Client: The target is human ENPP4: LPPKLLLVSFDGFRADYLKNYEFPHLQNFIKEGVLVEHVKNVFITKTFPNHYSIVTGLYEESHGIVANSMYDAVTKKHFSDSNDKDPFWWNEAVPIWVTNQLQENRSSAAAMWPGTDVPIHDTISSYFMNYNSSVSFEERLNNITMWLNNSNPPVTFATLYWEEPDASGHKYGPEDKENMSRVLKKIDDLIGDLVQRLKMLGLWENLNVIITSDHGMTQCSQDRLINLDSCIDHSYYTLIDLSPVAAILPKINRTEVYNKLKNCSPHMNVYLKEDIPNRFYYQHNDRIQPIILVADEGWTIVLNESSQKLGDHGYDNSLPSMHPFLAAHGPAFHKGYKHSTINIVDIYPMMCHILGLKPHPNNGTFGHTKCLLVDQWCI

The starting nanobody, numbered sequentially, is: QVQLVESGGGLVQPGGSLRLSCVASGFTFSGSDYYAIGWFRQAPGKEREGLSSIDSSSEGYTSYSDSVKGRFTISRDNAKNTVYLQMNSLKPEDTAVYYCAAGEYIRGSDYWTYDYWGQGTQVTVSS

Predicted complex (target, then binder):
Amino acid sequence: LPPKLLLVSFDGFRADYLKNYEFPHLQNFIKEGVLVEHVKNVFITKTFPNHYSIVTGLYEESHGIVANSMYDAVTKKHFSDSNDKDPFWWNEAVPIWVTNQLQENRSSAAAMWPGTDVPIHDTISSYFMNYNSSVSFEERLNNITMWLNNSNPPVTFATLYWEEPDASGHKYGPEDKENMSRVLKKIDDLIGDLVQRLKMLGLWENLNVIITSDHGMTQCSQDRLINLDSCIDHSYYTLIDLSPVAAILPKINRTEVYNKLKNCSPHMNVYLKEDIPNRFYYQHNDRIQPIILVADEGWTIVLNESSQKLGDHGYDNSLPSMHPFLAAHGPAFHKGYKHSTINIVDIYPMMCHILGLKPHPNNGTFGHTKCLLVDQWCI
Amino acid sequence: QVQLVESGGGLVQPGGSLRLSCVASGFTFSGSDYYAIGWFRQAPGKEREGLSSIDSSSEGYTSYSDSVKGRFTISRDNAKNTVYLQMNSLKPEDTAVYYCAAGEYIRGSDYWTYDYWGQGTQVTVSS
Repeated sequence: LPPKLLLVSFDGFRADYLKNYEFPHLQNFIKEGVLVEHVKNVFITKTFPNHYSIVTGLYEESHGIVANSMYDAVTKKHFSDSNDKDPFWWNEAVPIWVTNQLQENRSSAAAMWPGTDVPIHDTISSYFMNYNSSVSFEERLNNITMWLNNSNPPVTFATLYWEEPDASGHKYGPEDKENMSRVLKKIDDLIGDLVQRLKMLGLWENLNVIITSDHGMTQCSQDRLINLDSCIDHSYYTLIDLSPVAAILPKINRTEVYNKLKNCSPHMNVYLKEDIPNRFYYQHNDRIQPIILVADEGWTIVLNESSQKLGDHGYDNSLPSMHPFLAAHGPAFHKGYKHSTINIVDIYPMMCHILGLKPHPNNGTFGHTKCLLVDQWCI
Repeated sequence: QVQLVESGGGLVQPGGSLRLSCVASGFTFSGSDYYAIGWFRQAPGKEREGLSSIDSSSEGYTSYSDSVKGRFTISRDNAKNTVYLQMNSLKPEDTAVYYCAAGEYIRGSDYWTYDYWGQGTQVTVSS
């Protein structure tokens, strides 16, 4: 029988939280499994793009979820948090749960992972929850474990998504030690509950579990604002996304809009689409707008003079503050092994290997993760 | 429909105290981490400033801006659907219209938004 895999994301879990805060339950998980200390995520370092990169192994330009807010000029369609269900947006790639459940005698299950409540290539996860942030972690876990115990056809791949510590990181900022300590302790307790529940149900010994995240978090401030309205009139462009990577669709000549923006702030880089740095792999998709603005770490692009953000992400993916971690435990993984860095796109070919799936063409490198796996010769 | 009503403003001498109340209707604390009530103020000729927040979790997690930390305390009474701001050691610089606002976390927007605002209550600190 193929191994089973549970993929868990705690949104906005910055890699260095692991060494700056106490995690007794997660540390026990790591001690009996593997840790990757830094995962280099994809630019832009936002929730929807990075969750889709994990499950497709593709850069954003290739999988088509290029931001949390998008516009397609040909179809006139808009994508946002409240308008994310149109398969049009998701169909530029095939996520692992689709590939998995199209195999003979396999099912996939999902608790809130971005995209799992959307039919992609006319296929929706065999068991899923419609996204609702009010649903507790306990209820999400109850559904996932119930579905993993479904034997006909068996669920071999499951996903679970939780909104913390992202929500609290935005609200308090990562430098608020008191609040972040309480939030991270609660998350560690949830990890303890997860492991205990899997043990009590007899799933723990034969289930591979990956705990990871999509991005980190950096501190913001009212002293670090870039007021776009002071540089350019709204009538010259359509704003598709604002901060920290603004997506600008010119209403007039593109060069004229660029010239108005290029000296707006020393704390913001202004790129014509063709001038976006190659290292971002963020150019070759029509959903990427003709001009993007990239704020420096900790700076916020605003239309007026106020912002309530105390923490944010979306910045340059070379920044350590934008990087999450990965931990894993199960029969496929070594015990007590630490690895320094992988790319987030490397997770997909590793998962395909564990599940015995043929990966679609992707940007990941299996060799980067093979030392985590017991069935591979490392060196 | 969410409605918020502030009360408790007034005139106070420097060093004094006031307690503001924000009564919410159409919005209930449900034990979810994803809703919050915040206090804001706006002085004449200045931009609106966020002061403090308390979320809807069972623990009621709080935050404070540096300008008020140690002097102001936010709290709530779930049975009365009311949030309080206890303001101590008041200074003339605290003179402003004080607002409460209700917000929620939006996954796709990656931050808290405050979409519902009260009408405000005046606080004046003068000798």

Every structure and effect here is a computed prediction, with no binding measurements behind it.

The first mutant carries p.Asp55Ser, p.Ser56Gly and p.Ser57Lys in the binder's CDR2. Is that harmful or helpful to the complex?

Consultant: Neither, in the predictions. Both the start and the mutant lack a reliable pose, so no contacts can be assigned. The start remains the working design.

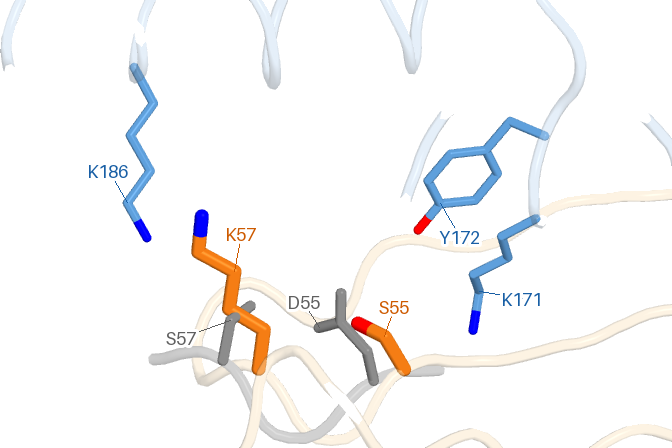
Edits p.Asp55Ser and p.Ser57Lys, old side chains gray and new orange, with target Lys171, Tyr172 and Lys186 in blue. These views use one predicted model apiece and draw its polar contacts as dashes; some don't hold up in repeat predictions, and the text doesn't count them.

Client: Does combining p.Ser32Asp in CDR1 with p.Asp55Ser and p.Ser56Gly sacrifice binding strength?

Consultant: No, predicted binding stays equally poor, and the placement uncertain.

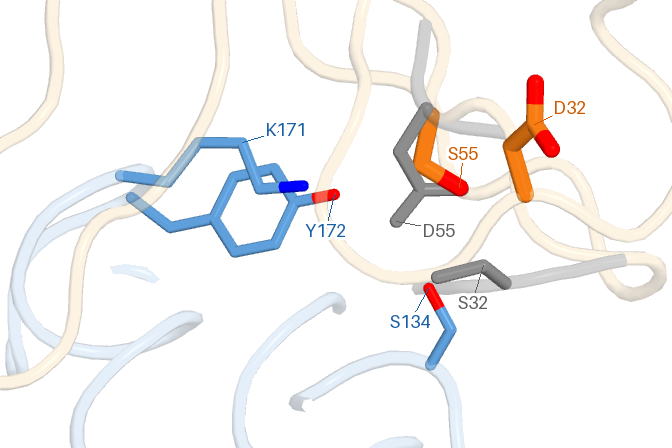
Edits p.Asp55Ser and p.Ser32Asp, with target Ser134, Lys171 and Tyr172.

Client: What do p.Ser53Asp, p.Asp55Tyr and p.Tyr61Phe, all in CDR2, do to binding?

Consultant: Nothing notable is predicted; the binder still finds no convincing seat.

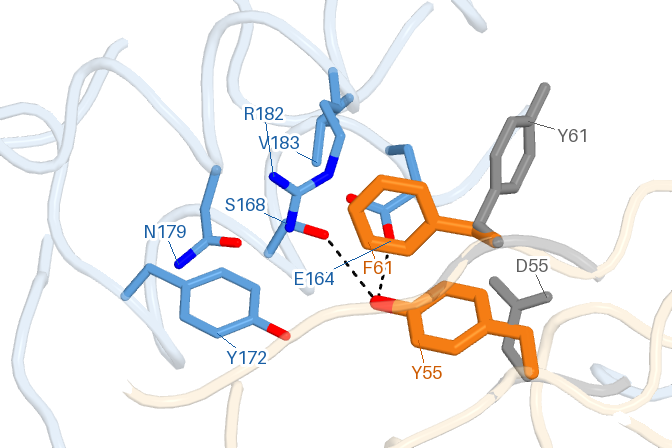
Edits p.Tyr61Phe and p.Asp55Tyr, old binder overlaid on the new pose, with target Tyr172, Arg182 and Val183.

Client: Do p.Asp55Ser, p.Ser56Gly and p.Ser57Tyr make a better binder?

Consultant: No, it's no different in the model, and again lacks a dependable pose.

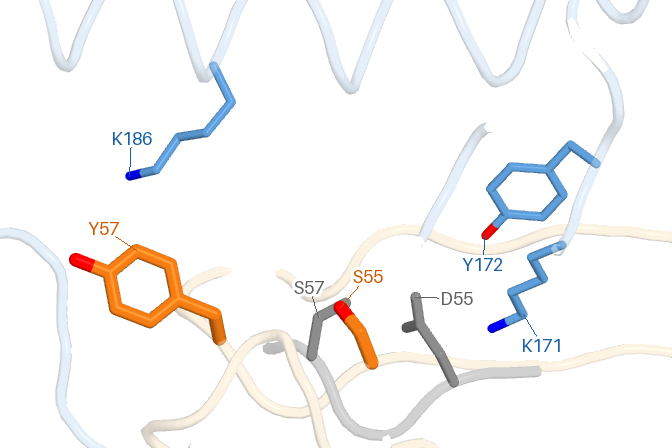
Edits p.Ser57Tyr and p.Asp55Ser, with target Lys171, Tyr172 and Lys186.

Client: How does p.Tyr34Phe in CDR1, with p.Asp55Tyr, stack up against the working design?

Consultant: Far ahead on predicted binding, so it becomes the working design. Binder Phe34 nestles against target Ser133, Trp162, Glu163, Glu164 and Ala167, while binder Tyr55 meets target Lys171. Dropping the hydroxyl may make ring 34 easier to bury, though neither edit is tested alone.

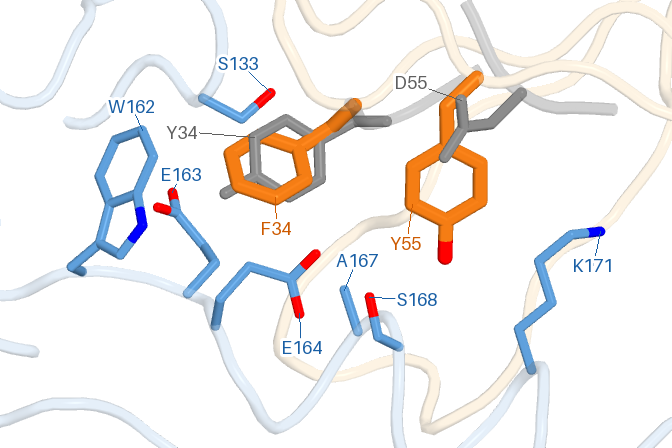
Edits p.Tyr34Phe and p.Asp55Tyr, with target Trp162, Ala167 and Lys171.

Client: Next are p.Gly60Ser, p.Tyr61Phe and, in CDR3, p.Tyr111Leu. Binder Gly60 has no stable contact, Tyr61 rests on target Arg182 and Val183, and Tyr111 on target Lys309. What are they likely to do to binding?

Consultant: Likely diminish it, so they are dropped. The replacements keep the same neighbours, but binder Glu59 loses its salt bridge to target Lys186, and binder Glu104 its hydrogen bond to target Ser133. Other bonds form, leaving the cause unclear.

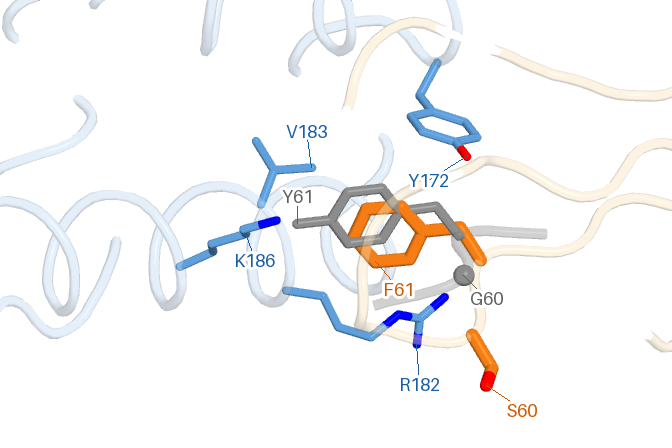
Edits p.Tyr61Phe and p.Gly60Ser, with target Arg182, Val183 and Lys186.

Client: Are p.Tyr55Phe and p.Arg107Ile harmful or helpful? Binder Tyr55 touches target Lys171. In CDR3, Arg107 lies against target Phe48, Pro114, Tyr131 and Tyr161, pairs with Asp84 near Lys85, and hydrogen-bonds to Met112's backbone.

Consultant: Very harmful, the model predicts, and neither is kept. No trustworthy pose survives. Isoleucine lacks arginine's reach and charge, a plausible cause, although the lost tyrosine hydroxyl could contribute.

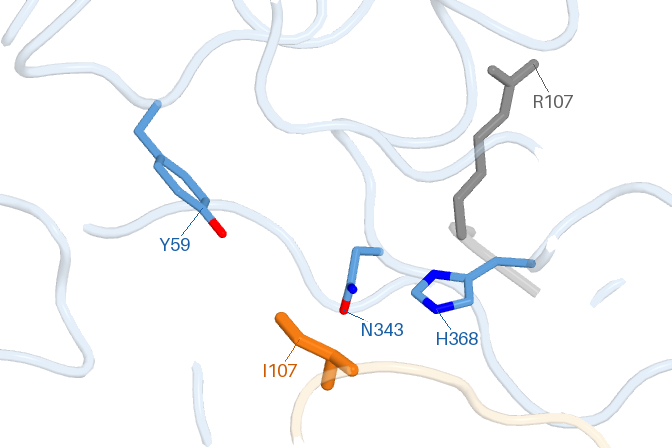
Edit p.Arg107Ile, old binder overlaid on the new pose, with target Tyr59, Asn343 and His368.

Client: Do p.Tyr61Phe and p.Thr62Ile sacrifice strength? Binder Tyr61 leans on target Arg182 and Val183; its neighbour Thr62 only grazes target Tyr172, Asn179 and Arg182.

Consultant: No, predicted strength is preserved, and the working design stands. Both positions keep their contacts. New hydrogen bonds to target Ser133, Arg182 and Lys186 may offset the loss of binder Glu59's salt bridge.

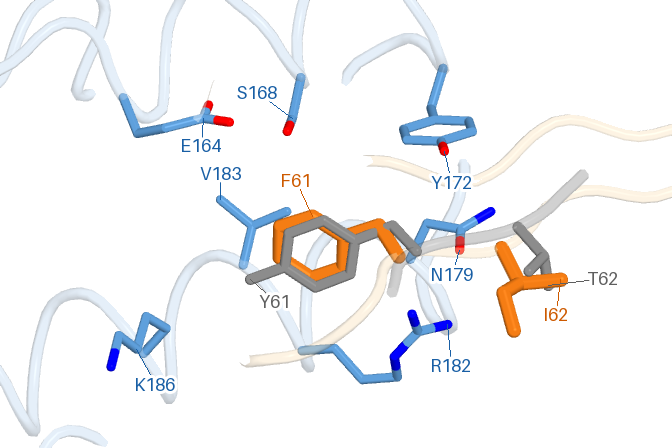
Edits p.Tyr61Phe and p.Thr62Ile, with target Tyr172, Asn179, Arg182 and Val183.

Client: What do p.Tyr55Ser, p.Ser56Gly and p.Tyr61Phe do to binding? The two binder tyrosines cover target Lys171, Arg182 and Val183, while Ser56 has no regular partner.

Consultant: They greatly strengthen predicted binding and are carried forward. Binder Ser55 and Gly56 make no lasting contact, and Phe61 lies on target Arg182 and Lys186. Binder Asp33 and Lys69 gain salt bridges to target Lys186 and Glu178, respectively. Glycine's flexibility may help the loop settle, but its share is unknown.

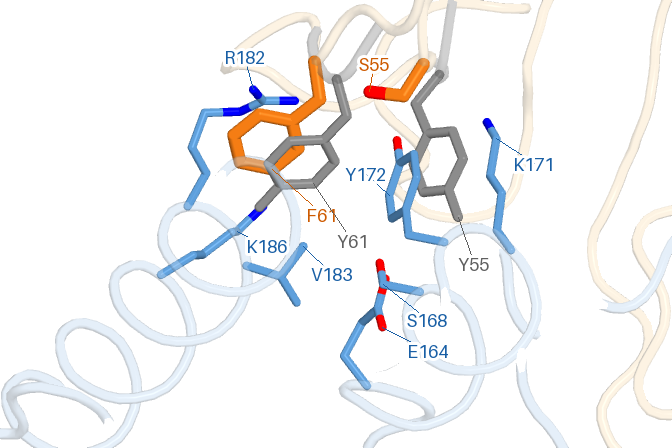
Edits p.Tyr61Phe and p.Tyr55Ser, with target Lys171, Arg182 and Lys186.

Client: Do p.Phe34Arg and p.Phe61Tyr make a better binder? Binder Phe34 occupies the patch around target Trp162, and Phe61 touches target Arg182 and Lys186.

Consultant: No, a far worse one by prediction, so both are discarded. The pose becomes unreliable, perhaps because a charged side chain poorly replaces a tucked-in ring.

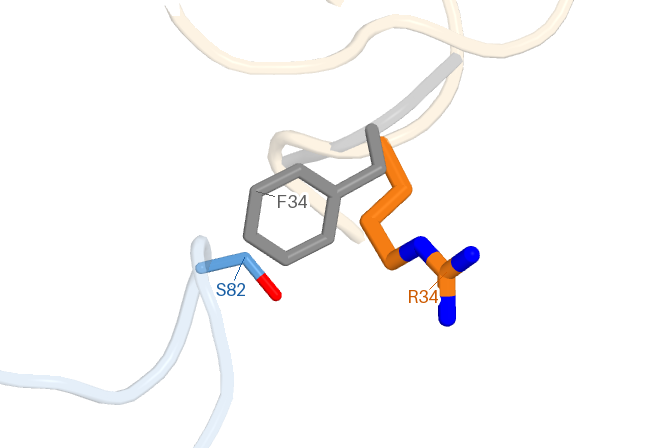
Edit p.Phe34Arg, old binder overlaid on the new pose, with target Ser82.

Client: Consider p.Phe34Tyr and p.Phe61Tyr at those same contacts, plus p.Ser57His, where the serine brushes target Lys186. How does that mutant stack up?

Consultant: Far behind in the predictions, with no secure placement, and it is set aside. Every design with Tyr34 has lacked a reliable pose, suggesting its hydroxyl is unwelcome, although two other edits accompany it here.

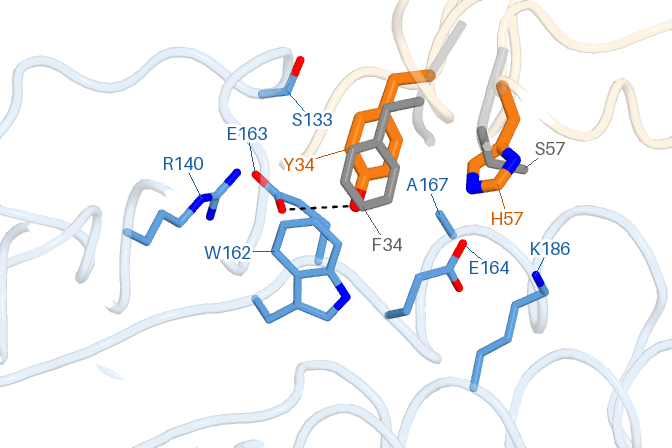
Edits p.Phe34Tyr and p.Ser57His, with target Trp162, Glu163 and Lys186.

Client: What are p.Ser58Asp and p.Tyr111His likely to do? Binder Ser58 has no consistent contact, while Tyr111 sits against target Lys309.

Consultant: Likely enhance binding, by a large predicted margin, so both join the working design. Neither new residue holds onto the target, so the benefit may be indirect. Binder Thr62's backbone bond moves from target Arg182 to Tyr172, binder Ser63 reaches target Lys171, and binder Glu104 regains target Ser133, though Ser53 and Lys69 on the binder lose bonds.

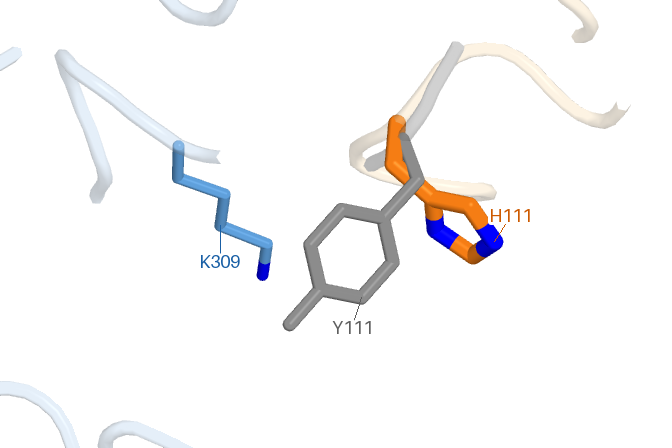
Edit p.Tyr111His, with target Lys309.

Client: Are p.Tyr35Thr, p.Phe61Tyr and p.Ile106Val harmful or helpful? Binder Tyr35 contacts target Ser134; Phe61 now spans target Arg182, Val183 and Lys186; and Ile106 meets target Asp81, Ser82 and Tyr131.

Consultant: Harmful, as modelled, and none is retained. Binder Thr35 only skims target Ser134, Tyr61 keeps just target Arg182, and Val106 loses target Ser82. Thinner packing across all three loops is the probable cost.

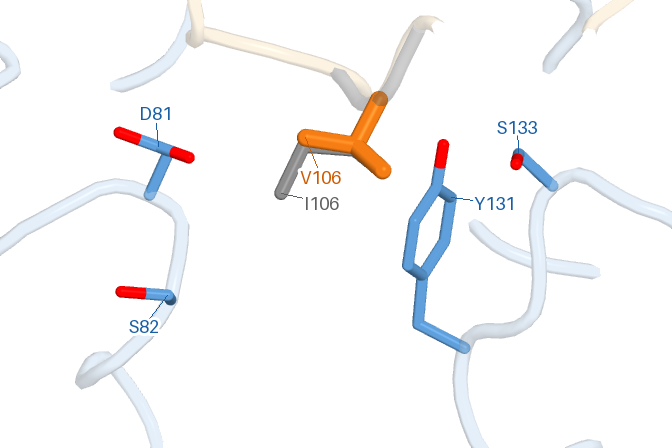
Edit p.Ile106Val, with target Asp81, Ser82 and Tyr131.

Client: Do p.Phe61Gln, p.Tyr105Arg and p.Asp110Asn sacrifice strength? Besides Phe61's packing, binder Tyr105 lies along target Glu163, Ala167 and His170 and hydrogen-bonds to Asp166. Binder Asp110, though near target Asp166 and Asp312, pairs with Lys46 and bonds to His170 and His313.

Consultant: Yes, much predicted strength is sacrificed, so the working design stays. The pose is no longer credible. Removing two rings and a salt-bridging charge could explain that, but the blame cannot be divided.

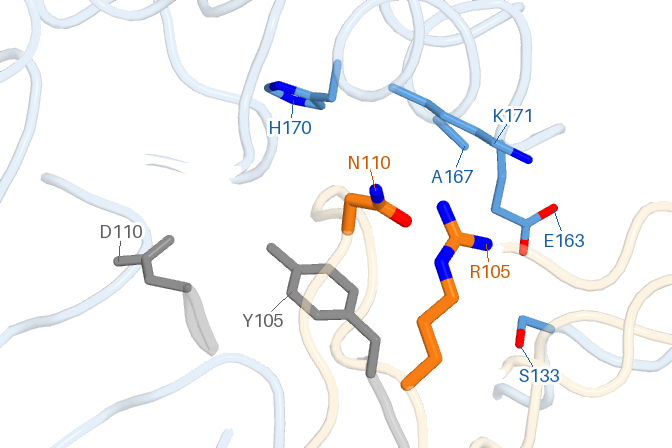
Edits p.Asp110Asn and p.Tyr105Arg, old binder overlaid on the new pose, with target Glu163, Ala167 and His170.

Client: What do p.Ser55Tyr, p.Asp58Ser and p.Ile106Val do? Of these binder residues, only Ile106 has steady partners: target Asp81, Ser82 and Tyr131.

Consultant: Nothing notable; computed binding holds steady, and the mutant is not adopted. Binder Tyr55 hydrogen-bonds to target Ser168 and presses against Lys171 and Tyr172. However, binder Val106 keeps only target Tyr131, and salt bridges to target Lys186 disappear, so gains and losses may cancel.

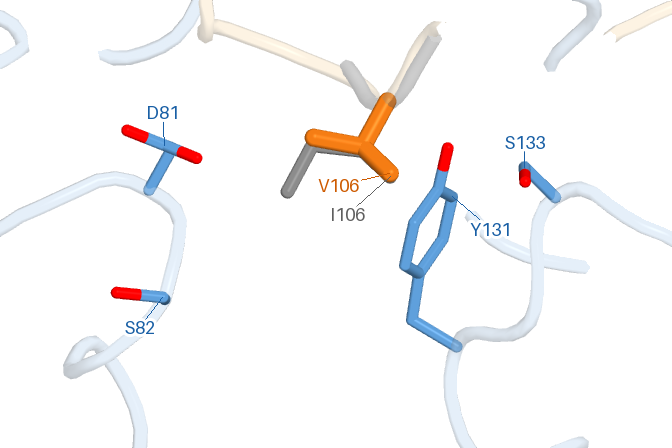
Edit p.Ile106Val, with target Asp81, Ser82, Tyr131 and Ser133.

Client: Do p.Ser55Tyr and p.Gly60Ser, at two positions without stable contacts, make a better binder?

Consultant: Yes, they are predicted to, and this becomes the working design. Binder Tyr55 again engages target Ser168, Lys171 and Tyr172. Binder Ser60's backbone bonds to target Arg182, and binder Glu59 shifts its salt bridge there. The ring may pay off now that Asp58 and Ile106 remain in the binder, though Ser60 could share the credit.

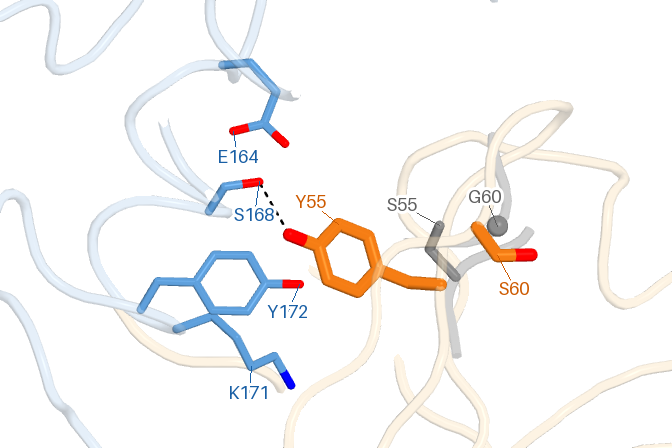
Edits p.Ser55Tyr and p.Gly60Ser, with target Ser168, Lys171 and Tyr172.

Client: How does p.Tyr55Gln alone stack up, replacing that ring beside target Ser168, Lys171 and Tyr172?

Consultant: Behind the working design on predicted binding. Glutamine hydrogen-bonds to target Ser168 and Tyr172 but no longer lies against Lys171. In this setting, polar bonds apparently cannot replace the ring's broad surface.

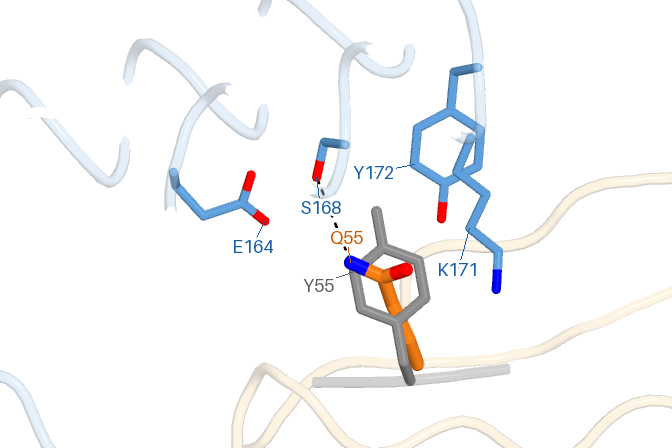
Edit p.Tyr55Gln, with target Ser168, Lys171 and Tyr172.

Client: Which design is best overall?

Consultant: The one carrying p.Tyr34Phe, p.Asp55Tyr, p.Ser56Gly, p.Ser58Asp, p.Gly60Ser, p.Tyr61Phe and p.Tyr111His. It has a confidently modelled interface and is predicted to bind far better than the start: QVQLVESGGGLVQPGGSLRLSCVASGFTFSGSDFYAIGWFRQAPGKEREGLSSIYGSDESFTSYSDSVKGRFTISRDNAKNTVYLQMNSLKPEDTAVYYCAAGEYIRGSDHWTYDYWGQGTQVTVSS

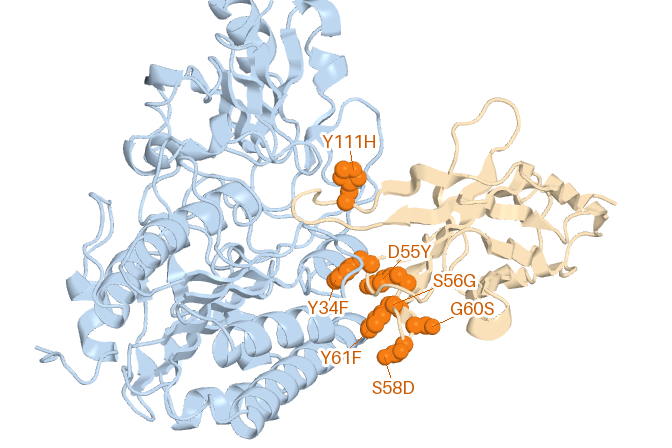
The whole final complex, target pale blue and binder pale orange, with side chains that differ from the start as orange spheres.

Client: What does this target want from a binder?

Consultant: The predictions favor nonpolar rings at binder position 34, against target Trp162 and Ala167, and less decisively at 61, against target Arg182 and Val183. At binder 55, tyrosine beats glutamine beside target Lys171, although serine also appears in favorable designs. Acidic binder residues 33 and 59 complement target Lys186 and Arg182.

In CDR3, they favor keeping aromatic Tyr105, bulky Ile106, positive Arg107 facing target Asp84, and negative Asp110 facing target Lys46. They discourage tyrosine or arginine at binder 34, smaller side chains at 35 and 106, and neutralizing 107 or 110, though these warnings all come from combined edits.